# Mutating a minibinder against a TusA family sulfurtransferase

The target is a sulfurtransferase TusA family protein from Priestia filamentosa: MIQANVVLDAKGLACPMPVVKTKKKMNDLANGEVLEIQATDKGSTADLQAWAKNTGHEYLGTETEGDILHHFLRKGGVDLSEQTTSIPEISLEEFKKKVESDTPL

The starting design is an 85-residue minibinder: PPEFPRLSAAELRELRRDLIELGMDMYRIMRARQGGRPVSFAELRRVGMLNVHVYLGVDDYPAPLPEAYRRIVDSAVRVVLRRLQ

The predicted pose of the binder on its target:
Amino acid sequence: MIQANVVLDAKGLACPMPVVKTKKKMNDLANGEVLEIQATDKGSTADLQAWAKNTGHEYLGTETEGDILHHFLRKGGVDLSEQTTSIPEISLEEFKKKVESDTPL
Amino acid sequence: PPEFPRLSAAELRELRRDLIELGMDMYRIMRARQGGRPVSFAELRRVGMLNVHVYLGVDDYPAPLPEAYRRIVDSAVRVVLRRLQ
Repeated sequence: MIQANVVLDAKGLACPMPVVKTKKKMNDLANGEVLEIQATDKGSTADLQAWAKNTGHEYLGTETEGDILHHFLRKGGVDLSEQTTSIPEISLEEFKKKVESDTPL
Repeated sequence: PPEFPRLSAAELRELRRDLIELGMDMYRIMRARQGGRPVSFAELRRVGMLNVHVYLGVDDYPAPLPEAYRRIVDSAVRVVLRRLQ
């Protein structure tokens, strides 16, 4: 049985809403925490699997209870919250310069 | 009329960045679901409008977005289509 740290209610919502709400809710989780998404749209399984893969999260599985799909995703991926090995003091101004004027590196 | 939060210039740039990121994710998902058919401006615009409602915390009682937010959505969708078409 998969245990979740946070539960998101997306029942009754059709594409793209389960993904939209999941993306927003993931900002509230730390890396390694598990989000449960409760959905009723049958397409949500494929959407959330693809989204997790594209964004570096882990799809742990789906449990079915009647018409309700219980999707479990583990937060992971690029580590913007962890950043690099140290906590650099990249200023907002320095970040903007790289985005606005610099080459792709 | 529903009261929408006012965002600073920095917050609007962050919202636009978030709209572009989600738009690219959803373009790929929706294109695959459609058997490779390109995702239309209208389809991505709908995703963007929903994302703004969630971002602003007004998704429980959806109301028409003010024009300023609709323009930001359209701008982000144009970026997504330019990158992924």

The site on the target includes a loop carrying C15 and P16, a helical stretch from M17 to N27, and a second helical surface around D47, A50 and W51. It mixes nonpolar side chains with the lysines K21, K23 and K24, and the binder meets it mainly through its helices 1 and 2.

All structures and effects on binding described here come from computation, not experiment. Each mutant is built on and compared with the reference, the best design up to that point.

## Helix 1 and the target's K23, D47 and W51

What does R33F/R46M, with one mutation in each binder helix, do?

It is predicted to be severely damaging. In the reference, binder R33 forms a salt bridge with target D47, while binder R46 only grazes target C15 and P16. The mutant has no reliable pose. Phenylalanine cannot pair with a carboxylate, so losing the salt bridge is a plausible cause, but the two mutations are not tested separately.

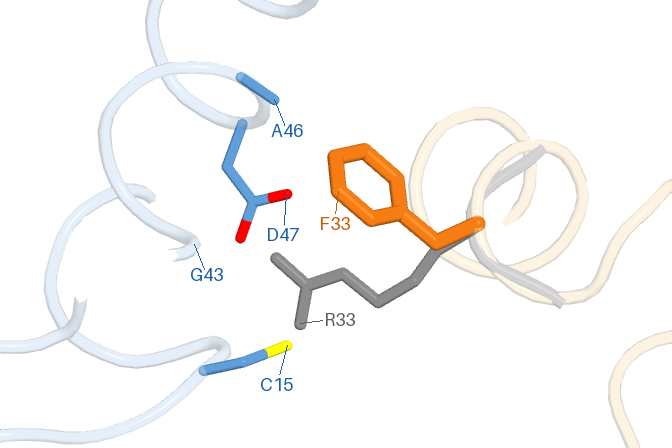
R33F, laid onto the reference pose, near target C15, G43, A46 and D47, with the old side chain in gray, the new one in orange and target residues in blue. These views use one predicted model apiece and draw its polar contacts as dashes; only those that persist from model to model count as bonds in the text.

How does D18E in helix 1 fare?

The modelled interface deteriorates sharply. Binder D18 forms a salt bridge with target K23, whereas E18 finds no lasting contact and the pose shifts. Glutamate keeps the charge but adds a methylene, which may misplace the carboxylate in this particular arrangement.

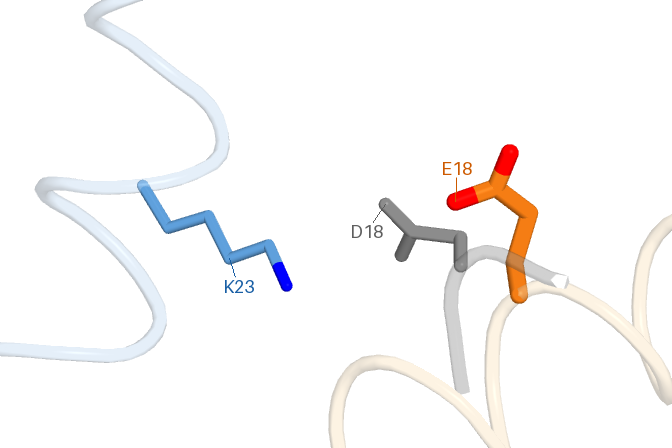
D18E beside target K23.

What comes of R13V/I29V, both in helix 1?

This pair is predicted to be highly damaging. Binder R13 has no persistent target contact, but I29 rests against target D47, A50 and W51, and the mutant cannot be placed with confidence. A shorter side chain at 29 may underfill that surface. Valine also favors helices less than arginine does, so R13V could share the blame.

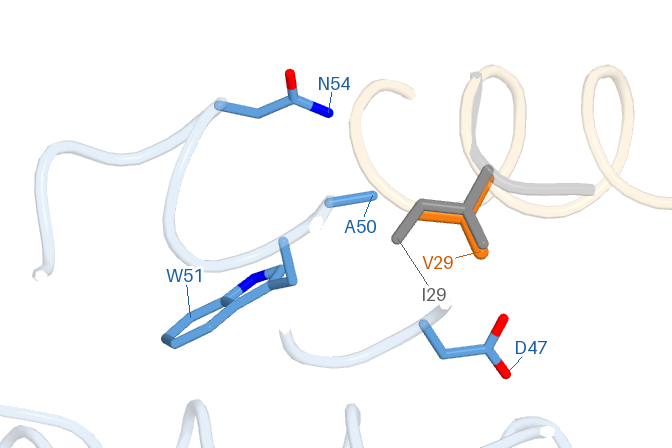
I29V, laid onto the reference pose, with target D47, A50, W51 and N54.

What is the effect of D25P, in the middle of helix 1?

The modelled interface deteriorates greatly. Binder D25 lies against target W51 and hydrogen bonds to it, while the proline mutant yields no dependable pose. Proline lacks both the carboxylate and a backbone NH, so it probably disturbs the helix as well as the local contact.

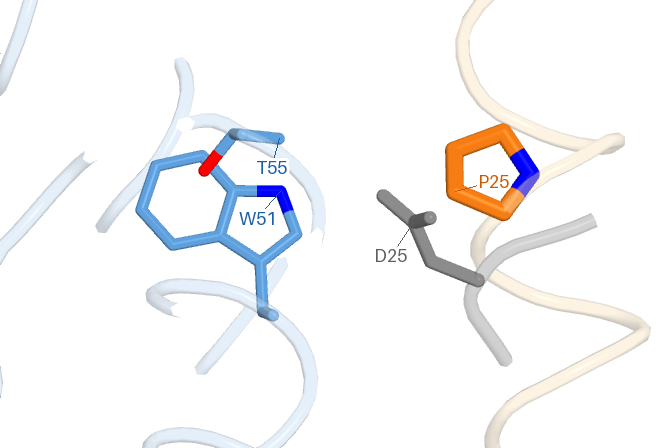
D25P with target W51 and T55.

## Helix 2 and the target's V20 and K24

What happens with N51F in helix 2?

It is predicted to be advantageous, and this mutant becomes the reference. Binder N51 touches target V20, whereas F51 also reaches target K23 and K24. Lysine has a long hydrocarbon stem beneath its charge, and those stems, together with the valine, probably make a good bed for an aromatic ring.

The pose shifts too. Binder D18 now leans on target K23 and hydrogen bonds to N27, and binder Y55 settles against target K24, although binder L22 leaves target V20.

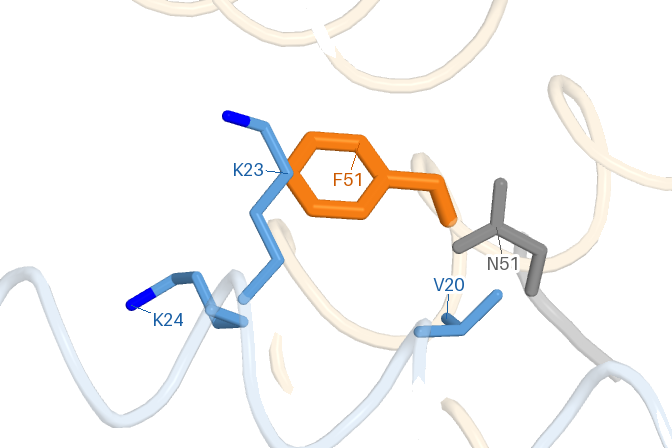
N51F with target V20, K23 and K24.

What about Y55W, one helical turn further along?

This mutation is predicted to be tolerated, with no clear gain, so Y55 stays. Either ring lies against target K24, suggesting that the larger one adds little useful surface. Elsewhere, binder D18 loses its packing against target K23.

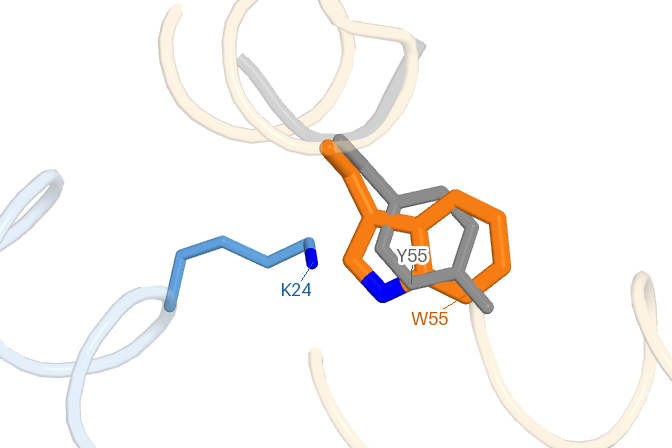
Y55W beside target K24, with the old binder laid onto the new pose.

## Around the target's K23, K24 and N27

How does the design respond to E3K/D18E, in the N-terminal loop and helix 1?

The modelled interface improves, and both mutations join N51F in the reference. Binder position 3 has no stable target contact as either residue. With a shift in pose, binder E18 keeps the salt bridge to target K23 and the hydrogen bond to N27, but not the packing that D18 had against K23.

These contacts do not explain the gain, and neither mutation can be credited alone. D18E by itself was predicted to be very damaging in the starting design, so its effect may depend on the pose that comes with F51, or E3K may compensate.

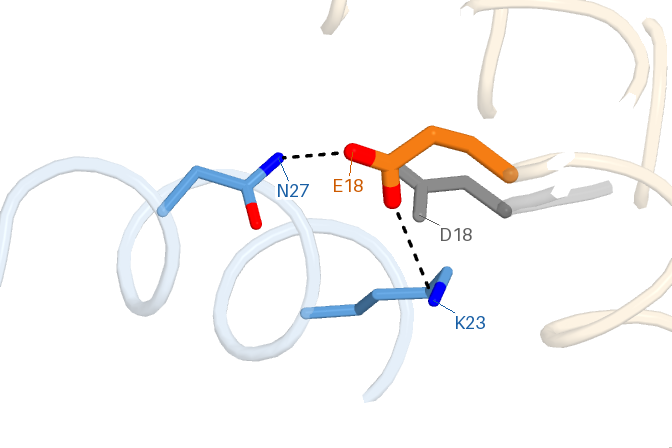
D18E with target K23 and N27.

What does E18T/L22E do on helix 1?

A large deterioration of the modelled interface follows. Binder T18, short and uncharged, loses the links that E18 makes to target K23 and N27. Binder E22 lies against K23 as L22 did and adds a salt bridge to it, but the binder adopts a different pose. The new charge pair evidently does not make up for the other changes.

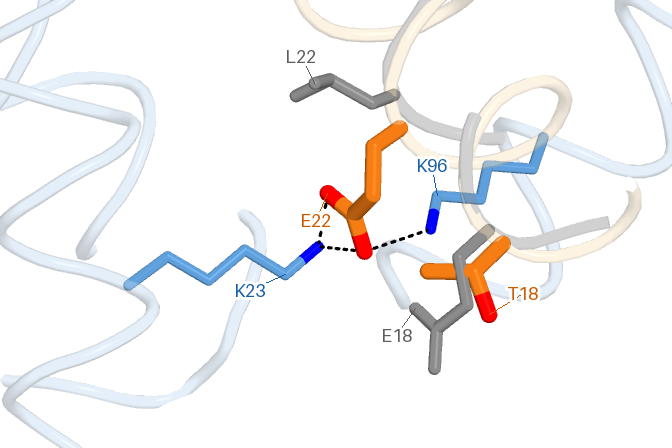
L22E and E18T with target K23 and K96, the old binder laid onto the new pose.

And E18Q/L22Y, at the same positions?

It is predicted to be strongly damaging. Binder E18 and L22 both engage target K23 in the reference, and the mutant has no trustworthy pose. Glutamine cannot form the salt bridge, and tyrosine may be too bulky for the leucine's space. Either or both could be responsible.

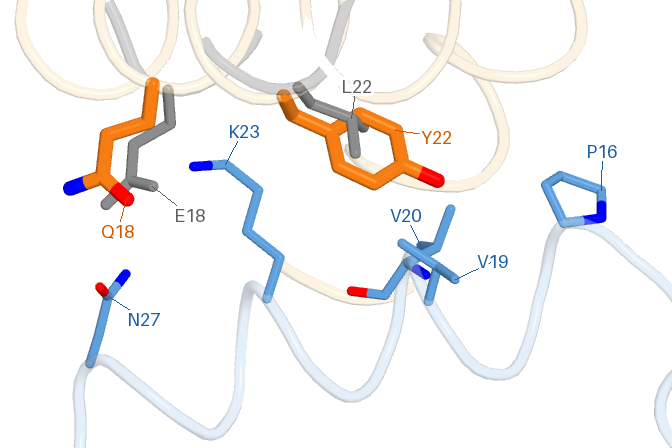
L22Y and E18Q, laid onto the reference pose, with target P16, V19, V20, K23 and N27.

How does Y55W behave alongside K3 and E18?

The modelled interface is essentially unchanged, and the reference keeps its tyrosine. Binder W55 takes over the packing against target K24. The salt bridge from binder E18 to target K23 disappears at no clear net cost, which suggests that this bridge is not indispensable.

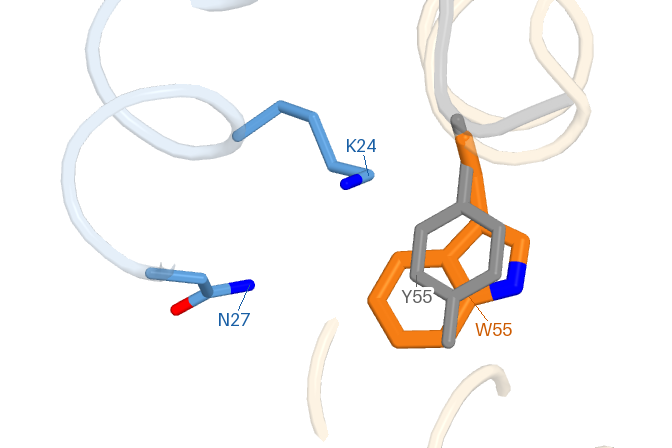
Y55W with target K24 and N27.

What does L22E do on its own?

It is predicted to be severely damaging. Binder E22 again keeps the packing against target K23 and gains a salt bridge, and again the pose is different. This mutation is therefore enough for a large predicted loss, even with E18 intact. Leucine lies near the nonpolar part of the site, where burying a carboxylate probably costs more than the salt bridge returns.

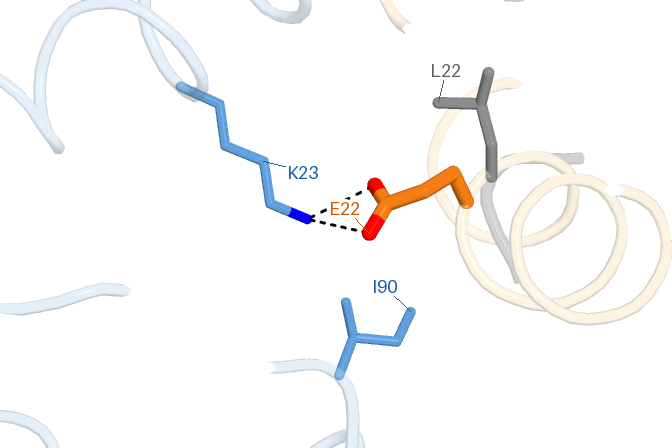
L22E with target K23 and I90, the old binder laid onto the new pose.

What is the result of Y55D in helix 2?

The modelled interface deteriorates heavily. Binder D55 trades the ring's packing against target K24 for a salt bridge, and the pose shifts. Binder E18 loses its salt bridge to target K23, binder F51 leaves that lysine, and binder R33 loses a hydrogen bond to the backbone of target G43. A regained hydrogen bond from binder D25 to target W51 does not offset this. Since tyrosine and tryptophan perform alike, position 55 seems to need a broad surface over the lysine more than an opposite charge.

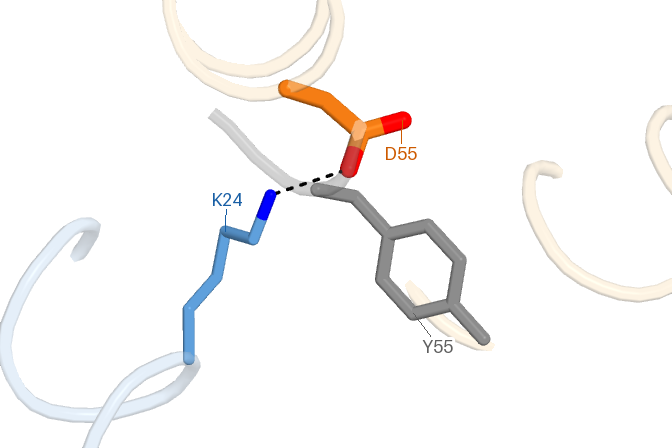
Y55D beside target K24.

## The target's P16 to V20 patch and its surroundings

How does L50V in helix 2 turn out?

It is predicted to be very damaging. Binder L50 covers target P16 and M17, while V50 touches M17 and V20 and no longer reaches P16. Farther away, the hydrogen bond from binder R33 to target G43 and the salt bridge from binder D59 to target K21 are lost. The shorter, beta-branched valine probably seats the helix less well on this patch.

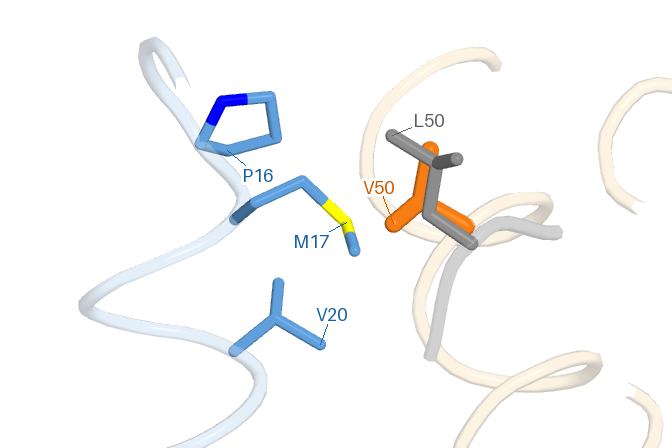
L50V with target P16, M17 and V20.

What follows from P62E, in the loop after helix 2?

This mutation is predicted to be advantageous and is carried into the reference. Neither residue at binder position 62 makes a lasting target contact. However, neighboring Y61 now rests on target M17, while binder D59 gives up its salt bridge to target K21. The benefit seems indirect: removing proline's backbone constraint may let the loop bring the tyrosine onto the methionine.

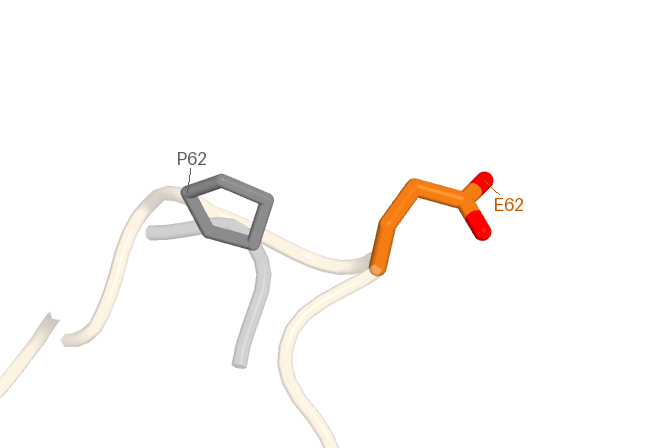
P62E, with the old binder laid onto the new pose and no target residue near enough to draw.

What does M26I do in helix 1?

The modelled interface deteriorates. Binder M26 touches target V19, and I26 adds P16. Binder L22 also regains target V20, and binder D25 its hydrogen bond to target W51. In exchange, binder I29 loses target A50, binder L50 loses target P16, and binder V54 loses target V20. The stiffer, branched isoleucine may disturb its neighbors' fit where flexible methionine accommodates them.

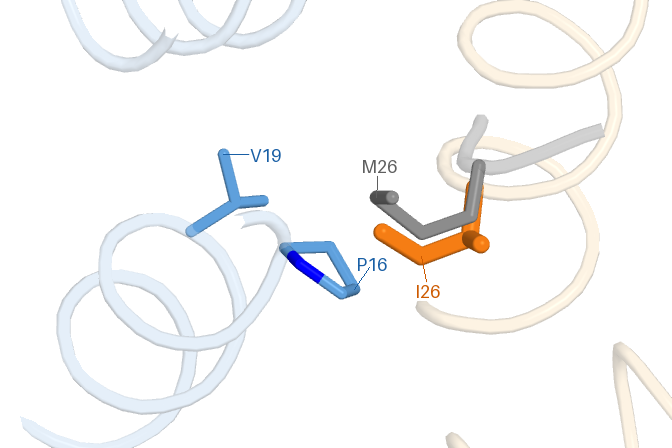
M26I with target P16 and V19.

How does Y55W fare with E62 present?

It is predicted to be tolerated once more, without displacing the reference. Binder W55 lies against target K24 as the tyrosine does, while binder R33 loses its hydrogen bond to the target G43 backbone. The two rings look interchangeable in each background tried.

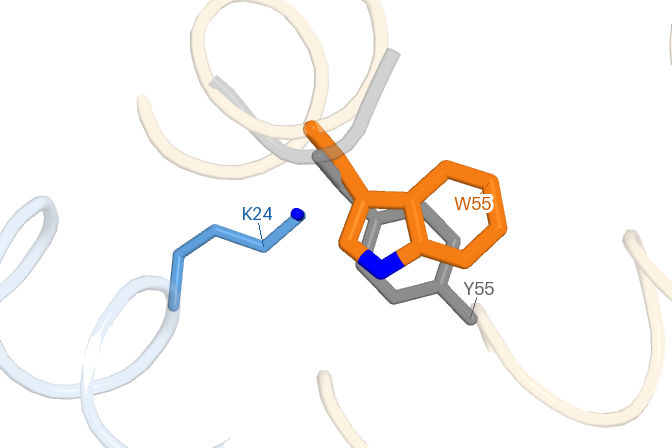
Y55W next to target K24.

What comes of D25I/V54A, spanning both helices?

The pair is predicted to be highly damaging. Binder I25 keeps the contact with target W51 and adds target N54, to which binder R28 now hydrogen bonds. Binder V54, however, nestles among target V20, K21 and K24, whereas A54 only brushes V20 and K24. That lost packing is a likely cause, although the effect of D25I cannot be separated from it.

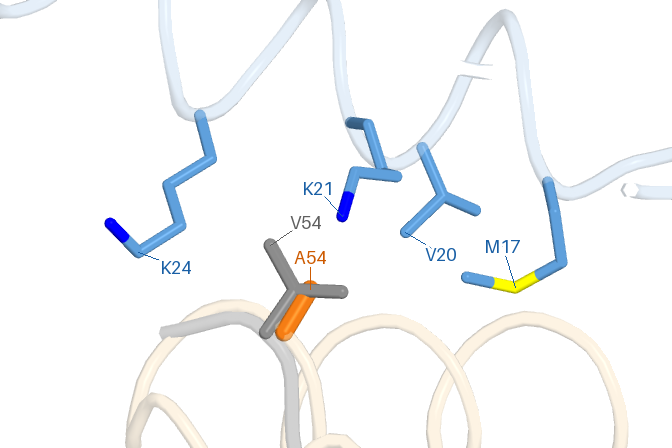
V54A with target M17, V20, K21 and K24.

## The interface as a whole

The best design carries E3K/D18E/N51F/P62E, and its confidently modelled interface is greatly improved over the start: PPKFPRLSAAELRELRRELIELGMDMYRIMRARQGGRPVSFAELRRVGMLFVHVYLGVDDYEAPLPEAYRRIVDSAVRVVLRRLQ

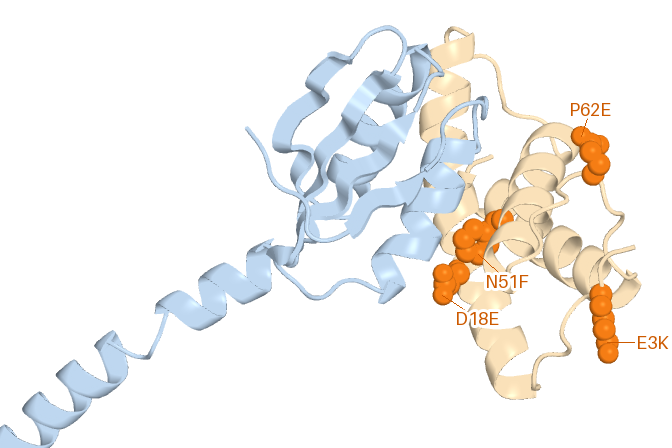
The whole final complex, with the target in pale blue, the binder in pale orange and the side chains that differ from the start as orange spheres.

The predictions favor a binder that covers the target's P16 to V20 patch and the stems of its lysines with well-fitted, largely nonpolar side chains. On binder helix 2, that means phenylalanine at 51 against target V20, K23 and K24, tyrosine or tryptophan at 55 over K24, and leucine at 50 on P16 and M17. Binder V47 and V54 fill out this face, and Y61 reaches target M17 when E62 replaces the loop proline.

On helix 1, the favored residues are leucine at 22 against target K23 and methionine at 26 against V19. Binder D25 and I29 pack against target W51, and R33 pairs with target D47 and the G43 backbone. Binder E21 bridges to target K23, and E18 hydrogen bonds to N27. Support for E18, I29, R33 and V54 is less direct, since it comes from paired mutations.

The predictions argue against proline at binder position 25, beta-branched replacements at 26 and 50, and acidic residues at 22 and 55. Near this target's lysines, trading a well-packed side chain for a salt bridge is expected to weaken binding.